The binder covers a surface of an AbiEii/AbiGii toxin family nucleotidyl transferase from Ilumatobacter sp., where several helices and their neighbouring loops present nonpolar side chains bordered by arginines. The binder is a 93-residue minibinder that meets this surface mostly through its third helix.

Target sequence: MPFELGHDEIGSTKQHDLRIAHDIVTMFESIGLPEPQPIPLLTVEHQIAQKLHACTSVHPRTGNNDRAHDLVDLQILELEEPIDKTAVAEIATRLFRARNAYTWPPVVISHPSWPTIYAEAADGLDVLTDIEDAVAWTNNFITSLTTD

Starting binder sequence: SYYELIKKFKKVVKEILKLLEELKKEGKISETEYKDIKEKIKIAKKIFYEAVGFDEDTGEIDENKEYDSYADDYAWMILFYLKFYLESLKKQN

Predicted starting complex, target first:
Amino acid sequence: MPFELGHDEIGSTKQHDLRIAHDIVTMFESIGLPEPQPIPLLTVEHQIAQKLHACTSVHPRTGNNDRAHDLVDLQILELEEPIDKTAVAEIATRLFRARNAYTWPPVVISHPSWPTIYAEAADGLDVLTDIEDAVAWTNNFITSLTTD
Amino acid sequence: SYYELIKKFKKVVKEILKLLEELKKEGKISETEYKDIKEKIKIAKKIFYEAVGFDEDTGEIDENKEYDSYADDYAWMILFYLKFYLESLKKQN
């Protein structure tokens, strides 16, 4: 069963942090590890960098991406938190370098599954409702991280 | 490919272990913290290898295992937290 951050969330970044901690415990149980000691929560800047990587990566076998819900999460994080854009760019640069064959900054492109995934994730939340608008917003957000 | 993903993951694990040993020799981390970090590295490895279907003992990938991108991300989250933390300690003179 895939581990999904942000699914069924009710609002704020604090709710994201609580959901992440719960999903971590569930993941440990699914692979037979004991309940972990508390892991320090990532900063909002780390969460943004990881979500930007997640929504721009490709499945190593199929080339697909099913992470359109991360576009919803990014909008909520940007709305609800003051963000150090310099820190996000620094973290993303290092994370993309370590994990990817490509470097920071990426370009977000839509995938065939995204209209359905995004509509479901965005339902009932104060975010853009159209996947094409969300993709454009996310690319503008990436540009704002890479320019002054 | 999954083998390229595993290679990149292992490279960062090696970097973290090198930093950890250097900090231990420099007296910048306690024996308790050293053991805790080693355990967190083991946890990250188990999570990542399960996510990609990699058997460390045989060196083979189970092609029938469904790739778990969220577990992959979580394993990397642990590694990057540890790397940034250790680098911050290394910069303290």

All structures and outcomes here come from prediction, and none has been measured in an experiment. Each step alters the reference, meaning the best design so far, and is compared with it. Changed residues always belong to the binder, and the partners they contact belong to the target.

Step 1 changes Glu63 to Arg, in a binder loop where the glutamate forms a salt bridge and a backbone hydrogen bond with target Arg61. The variant ranks far worse. It has no reliable placement on the target, probably because an attraction becomes a repulsion between arginines.

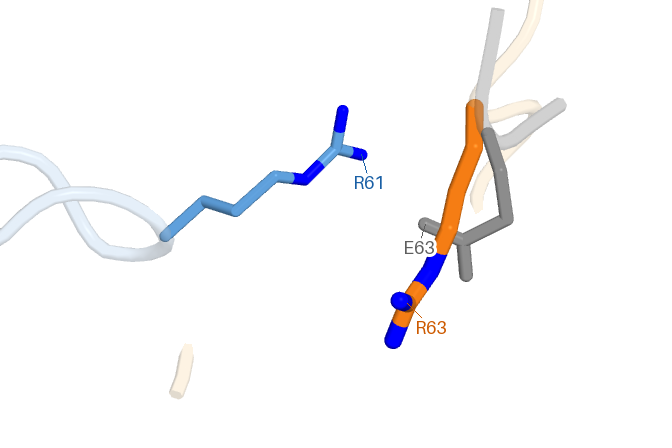
Glu63 to Arg, overlaid on the earlier pose near Arg61, with the old side chain gray, the new one orange and target residues blue. In every panel, a dashed line is a polar contact in that particular model; the discussion ignores those that don't recur across predictions.

Step 2 combines Met77 to Val with Phe80 to Tyr in the third helix. The methionine rests against target Leu42 and Gln50, and the phenylalanine against Leu95 and Ala98. The modelled interface deteriorates sharply, leaving the binder's position uncertain. A shorter side chain or a hydroxyl in nonpolar surroundings could be responsible, but this step cannot separate them.

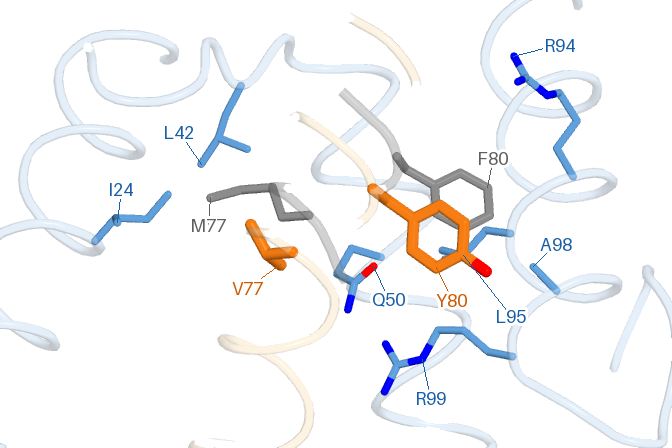
Met77 to Val and Phe80 to Tyr, with target residues including Leu42, Gln50, Leu95 and Ala98.

Step 3 changes Phe84 to Trp, where the phenyl ring contacts target His46, Ile91 and Arg94. The ranking is about the same, and the reference stays. Tryptophan finds no steady partner, and a few contacts elsewhere lapse, so the contacts do not explain why this costs so little.

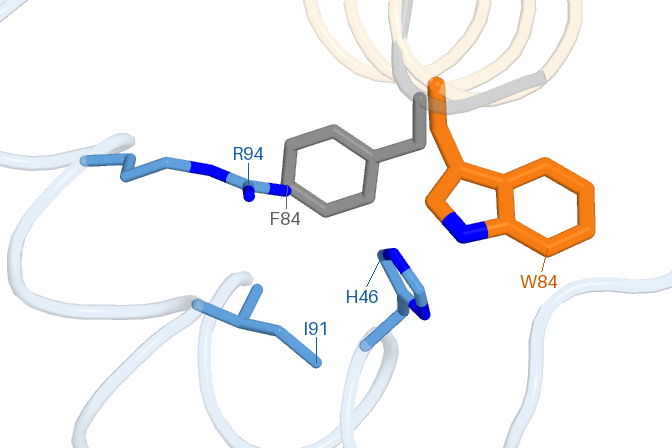
Phe84 to Trp beside target His46, Ile91 and Arg94.

In step 4, Ser69 to Asp replaces a residue that only grazes target Arg67. The change is expected to make little difference and is not kept. Aspartate does form a salt bridge with Arg67, but the cost of shedding water from both charges may offset it.

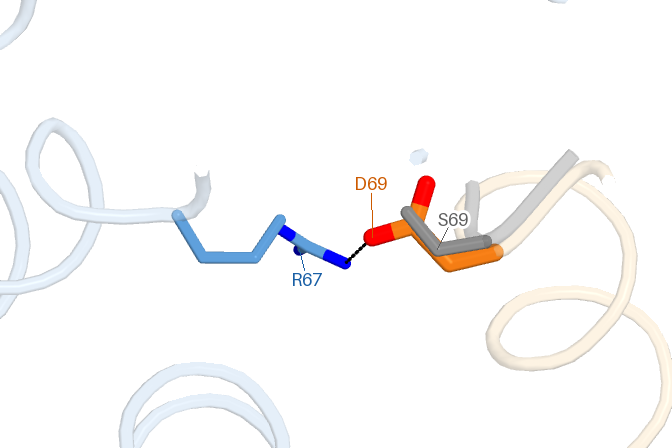
Ser69 to Asp beside target Arg67.

Step 5 makes Met77 to Val alone, again removing the side chain that reaches target Leu42 and Gln50. This design ranks level with the reference and is set aside. The binder shifts, and valine lies against Met27 and Gln50. Since valine is tolerated, the loss in step 2 probably comes from Tyr80, alone or in combination with it.

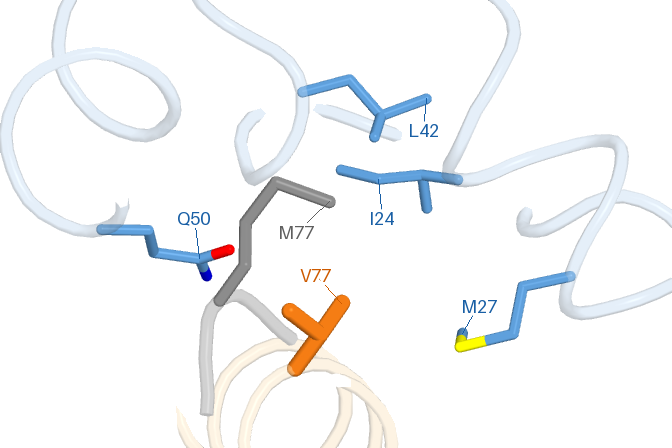
Met77 to Val with target Ile24, Met27, Leu42 and Gln50.

Step 6 changes Trp76 to Gln, removing an indole that lies against target Arg99. This is expected to hurt greatly. No dependable binding arrangement emerges, which suggests that a small polar amide cannot replace the broad face an aromatic ring offers an arginine.

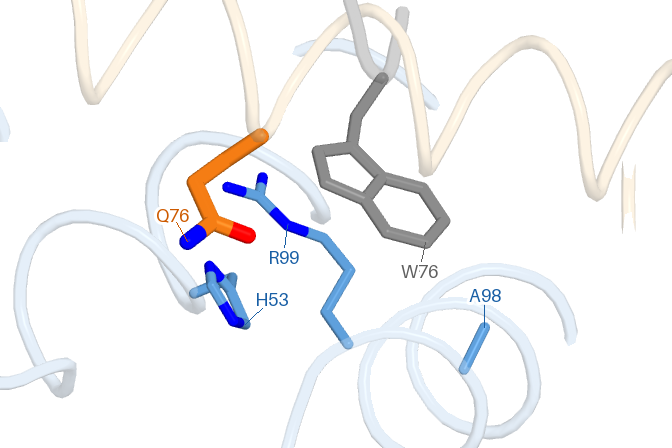
Trp76 to Gln, overlaid on the earlier pose near target His53, Ala98 and Arg99.

Step 7 pairs Asp73 to Ile with Tyr74 to Phe. The aspartate forms salt bridges with target Arg67 and Arg99, while the tyrosine sits among Ile24, Met27, Phe28 and Ile39. The pair ranks much worse, with no trustworthy pose. A branched hydrocarbon may suit the arginines poorly, although the missing tyrosine hydroxyl could also matter.

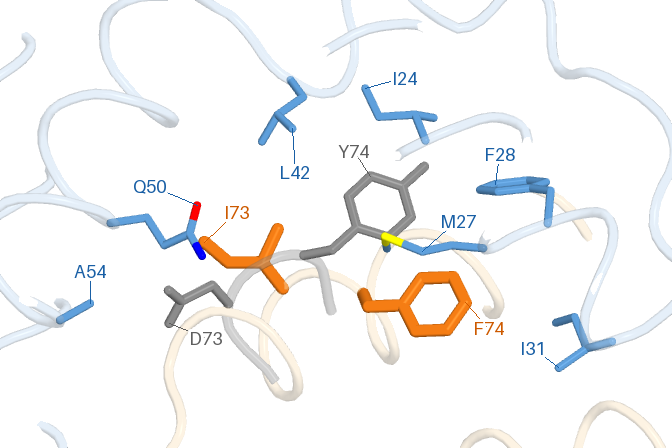
Asp73 to Ile and Tyr74 to Phe, with target residues including Ile24, Met27, Phe28 and Gln50.

Step 8 changes Ile43 to Leu in the second helix, at a contact with target Phe28. The modelled interface neither improves nor deteriorates appreciably, so the reference holds. The binder settles differently, with leucine against Ile31 and several other second-helix contacts lost. This nonpolar patch seems to allow more than one packing arrangement.

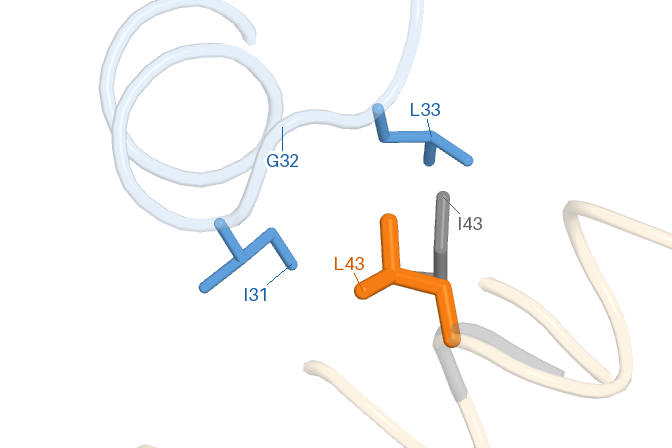
Leu43 and the original Ile43 on the new pose, near target Ile31, Gly32 and Leu33.

Step 9 joins Ile43 to Thr with Tyr70 to Glu. The isoleucine touches target Phe28, and the tyrosine contacts Pro2, Arg67 and His69, hydrogen bonding to the histidine. The modelled interface deteriorates severely. The binder can no longer be placed with confidence, plausibly because both changes give up packing surface, though their shares are unknown.

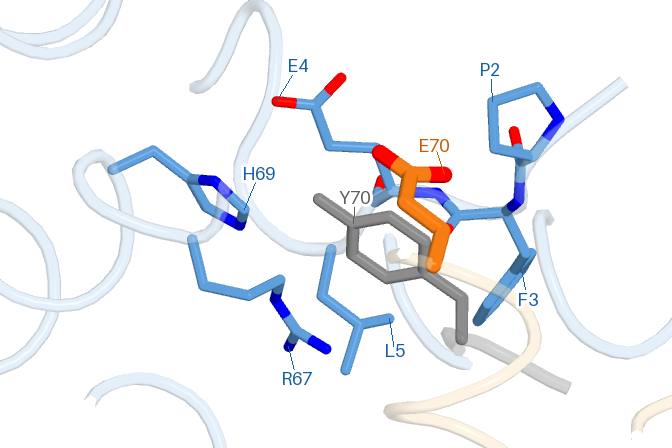
Tyr70 to Glu, overlaid on the earlier pose near target residues including Pro2, Arg67 and His69.

In step 10, Tyr2 to Leu alters a first-helix residue resting on target Pro60 and Arg61. The ranking hardly moves, and the change is dropped. Leucine keeps both partners, suggesting that nonpolar bulk is sufficient here.

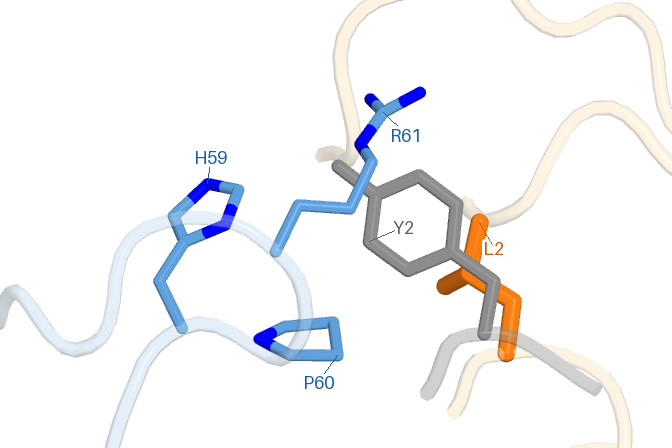
Tyr2 to Leu beside target His59, Pro60 and Arg61.

Step 11 changes Glu63 to Lys, at the salt bridge with target Arg61. The result ranks far below the reference. As with arginine, no convincing complex is predicted, and the agreement between the two points to positive charge facing Arg61 as the likely cause.

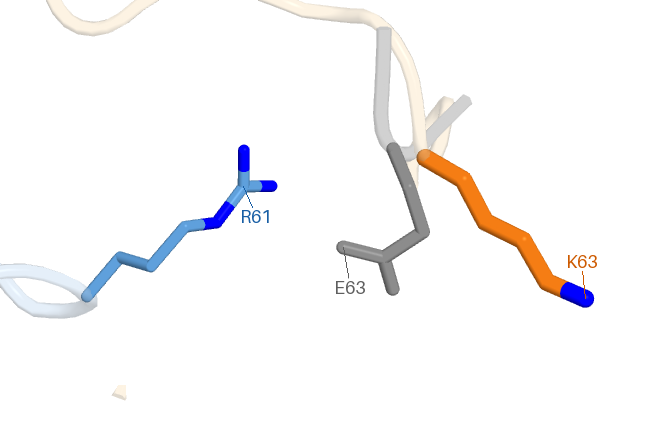
Glu63 to Lys, overlaid on the earlier pose near target Arg61.

Step 12 combines Glu50 to Lys with Asp68 to Asn. The glutamate leans on target Ile31, whereas the aspartate, in a loop, has no steady partner. The modelled interface improves, and this design becomes the reference. Lysine retains the Ile31 contact, and asparagine hydrogen bonds to Ser30 and packs against Ile31. Nearby, binder Ser69 gains a hydrogen bond to Arg67 and binder Ala71 meets Ile31. A neutral amide may sit more easily than a carboxylate beside this nonpolar patch, but neither change is tested alone.

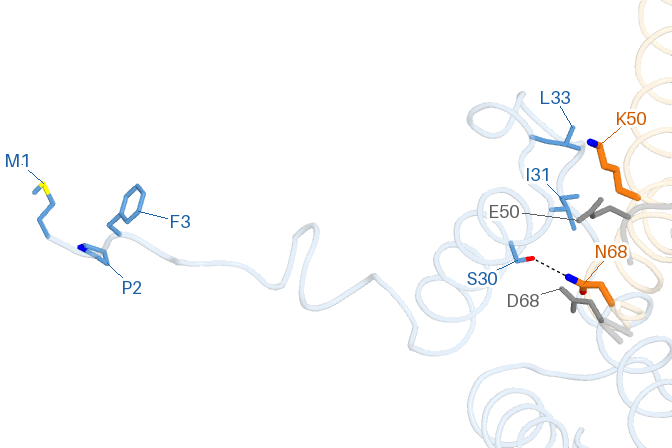
Glu50 to Lys and Asp68 to Asn, with target residues including Ser30, Ile31 and Leu33.

Step 13 changes Ala71 to Ile, where the alanine methyl lies against target Met27 and Ile31. The change is expected to hurt considerably. Isoleucine reaches Phe28 as well, but the binder moves, and its Asn68 and Lys50 lose their respective contacts with Ser30 and Ile31. The added bulk probably wedges the surfaces apart.

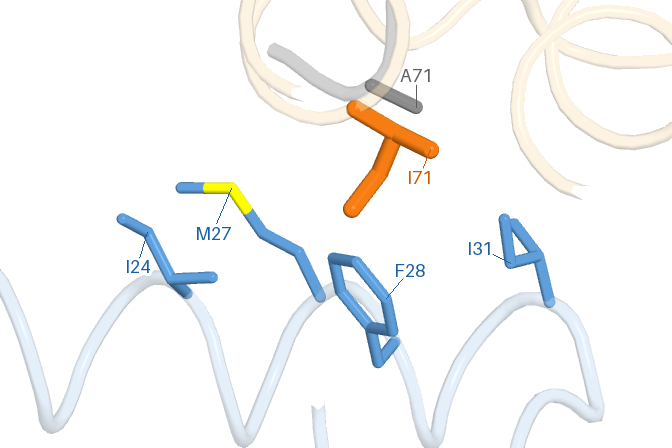
Ala71 to Ile with target Ile24, Met27, Phe28 and Ile31.

Step 14 makes Asp73 to Gln and Trp76 to Asp. Besides its salt bridges with target Arg67 and Arg99, Asp73 has a backbone hydrogen bond with Gln50, while Trp76 covers Ala98 and Arg99. The design ranks far worse and lacks a well-defined pose. Given step 6, losing the indole could be enough, leaving the effect of Gln73 unresolved.

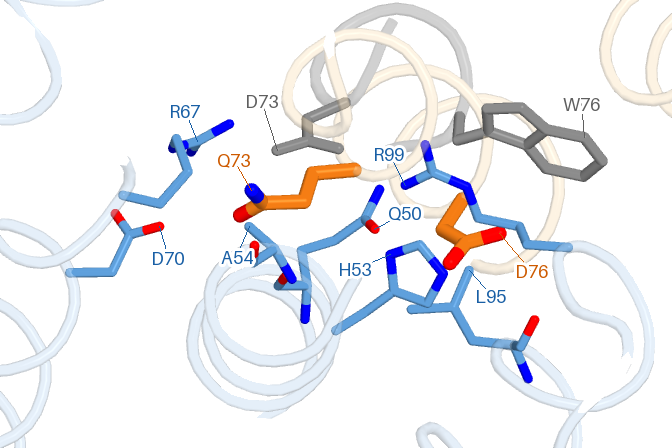
Asp73 to Gln and Trp76 to Asp, overlaid on the earlier pose near target residues including Gln50, Arg67 and Arg99.

In step 15, Leu5 to Phe enlarges a first-helix side chain that touches target Pro60. The modelled interface deteriorates. Phenylalanine still meets the proline, but binder Tyr67 loses it, and binder Trp76 loses Ala98. Despite gains elsewhere, the larger ring may disturb how its neighbours sit.

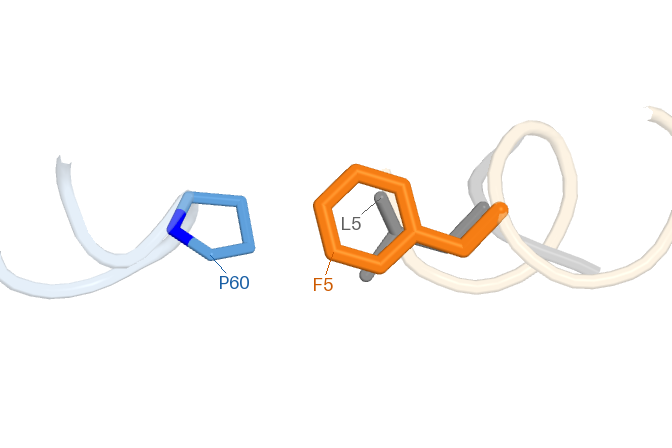
Leu5 to Phe beside target Pro60.

Step 16 changes Asp72 to Glu, lengthening a side chain that forms a salt bridge with target Arg99. This ranks worse. Glutamate only brushes the arginine, and binder Tyr2 and Leu5 lose Pro60. With charge unchanged, the extra methylene probably puts the carboxylate out of position.

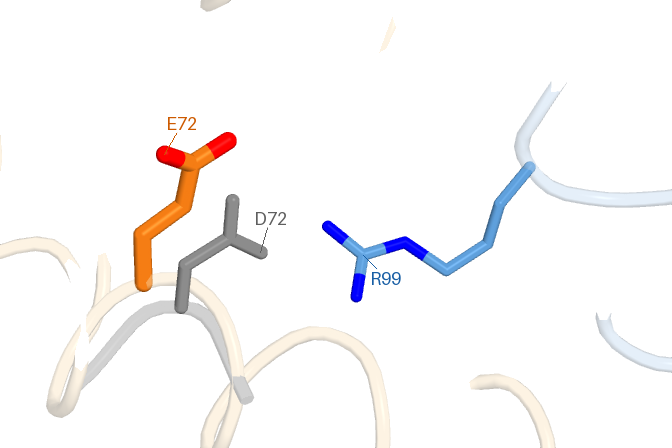
Asp72 to Glu beside target Arg99.

Step 17 couples Ser69 to Ile with Phe84 to Ser. Ser69 hydrogen bonds to target Arg67, and Phe84 packs against His46, Ile91 and Arg94. Together they are expected to hurt substantially. The binder shifts, with Ile69 touching His53 and Ser84 hydrogen bonding to Arg94. Either the lost polar link or the lost aromatic bulk could contribute.

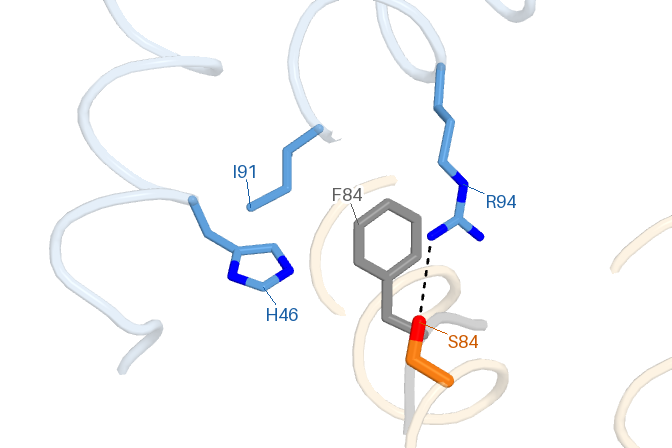
Phe84 to Ser with target His46, Ile91 and Arg94.

Step 18 changes Asp73 to Ser, replacing the salt-bridge partner of target Arg67 and Arg99. The variant ranks better and becomes the reference. Serine hydrogen bonds to Arg67, binder Lys8 gains contacts with Arg99, and binder Tyr74 regains Phe28, lost in step 12, although binder Tyr70 releases His69. A small polar group may fit here more comfortably, with binder Asp72 still available to pair with Arg99. The losses in steps 7 and 14 therefore need not reflect a requirement for charge at position 73.

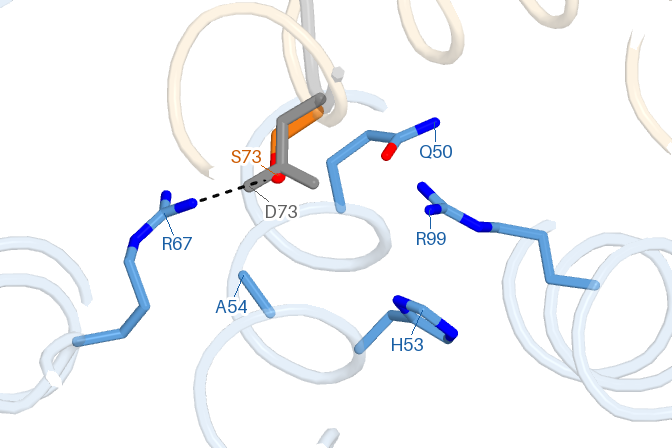
Asp73 to Ser with target Gln50, His53, Ala54, Arg67 and Arg99.

The best design overall carries Glu50 to Lys, Asp68 to Asn and Asp73 to Ser. It ranks far better than the start, and its interface is predicted with confidence.

Final binder sequence: SYYELIKKFKKVVKEILKLLEELKKEGKISETEYKDIKEKIKIAKKIFYKAVGFDEDTGEIDENKEYNSYADSYAWMILFYLKFYLESLKKQN

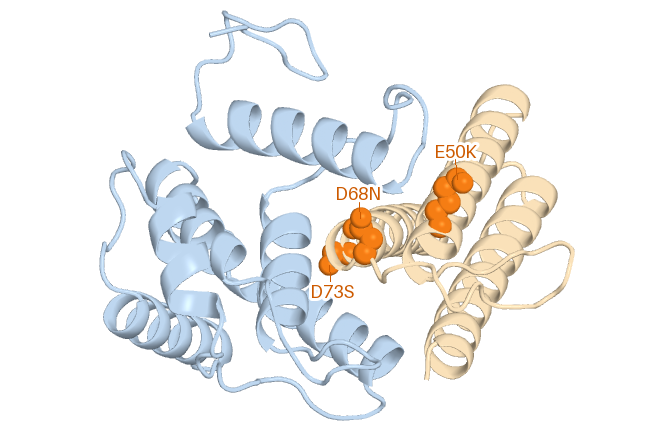
The final complex, with the target pale blue, the binder pale orange and side chains differing from the start as orange spheres.

The predictions favor a third helix that lays large side chains across the target: Tyr74 at Ile24, Met27, Phe28 and Ile39, Trp76 at Ala98 and Arg99, and Phe80 at Leu95 and Ala98. Tyr70 and Phe84 extend this face, though the evidence that they matter comes from paired changes. Around the target's arginines, the preferred binder residues are Glu63 for Arg61, the short acid Asp72 for Arg99, and the small polar Ser73 for Arg67. Asn68 and Lys50 are favored as a pair near Ser30 and Ile31.

Binder positions 2, 43 and 77 accept the aliphatic replacements tried singly, 69 accepts aspartate and 84 accepts tryptophan, all without predicted gain. The predictions disfavor positive charge at 63, small polar residues in place of Trp76, extra bulk at Ala71 or Leu5, a longer acid at 72 and, less certainly, a hydroxyl on Phe80.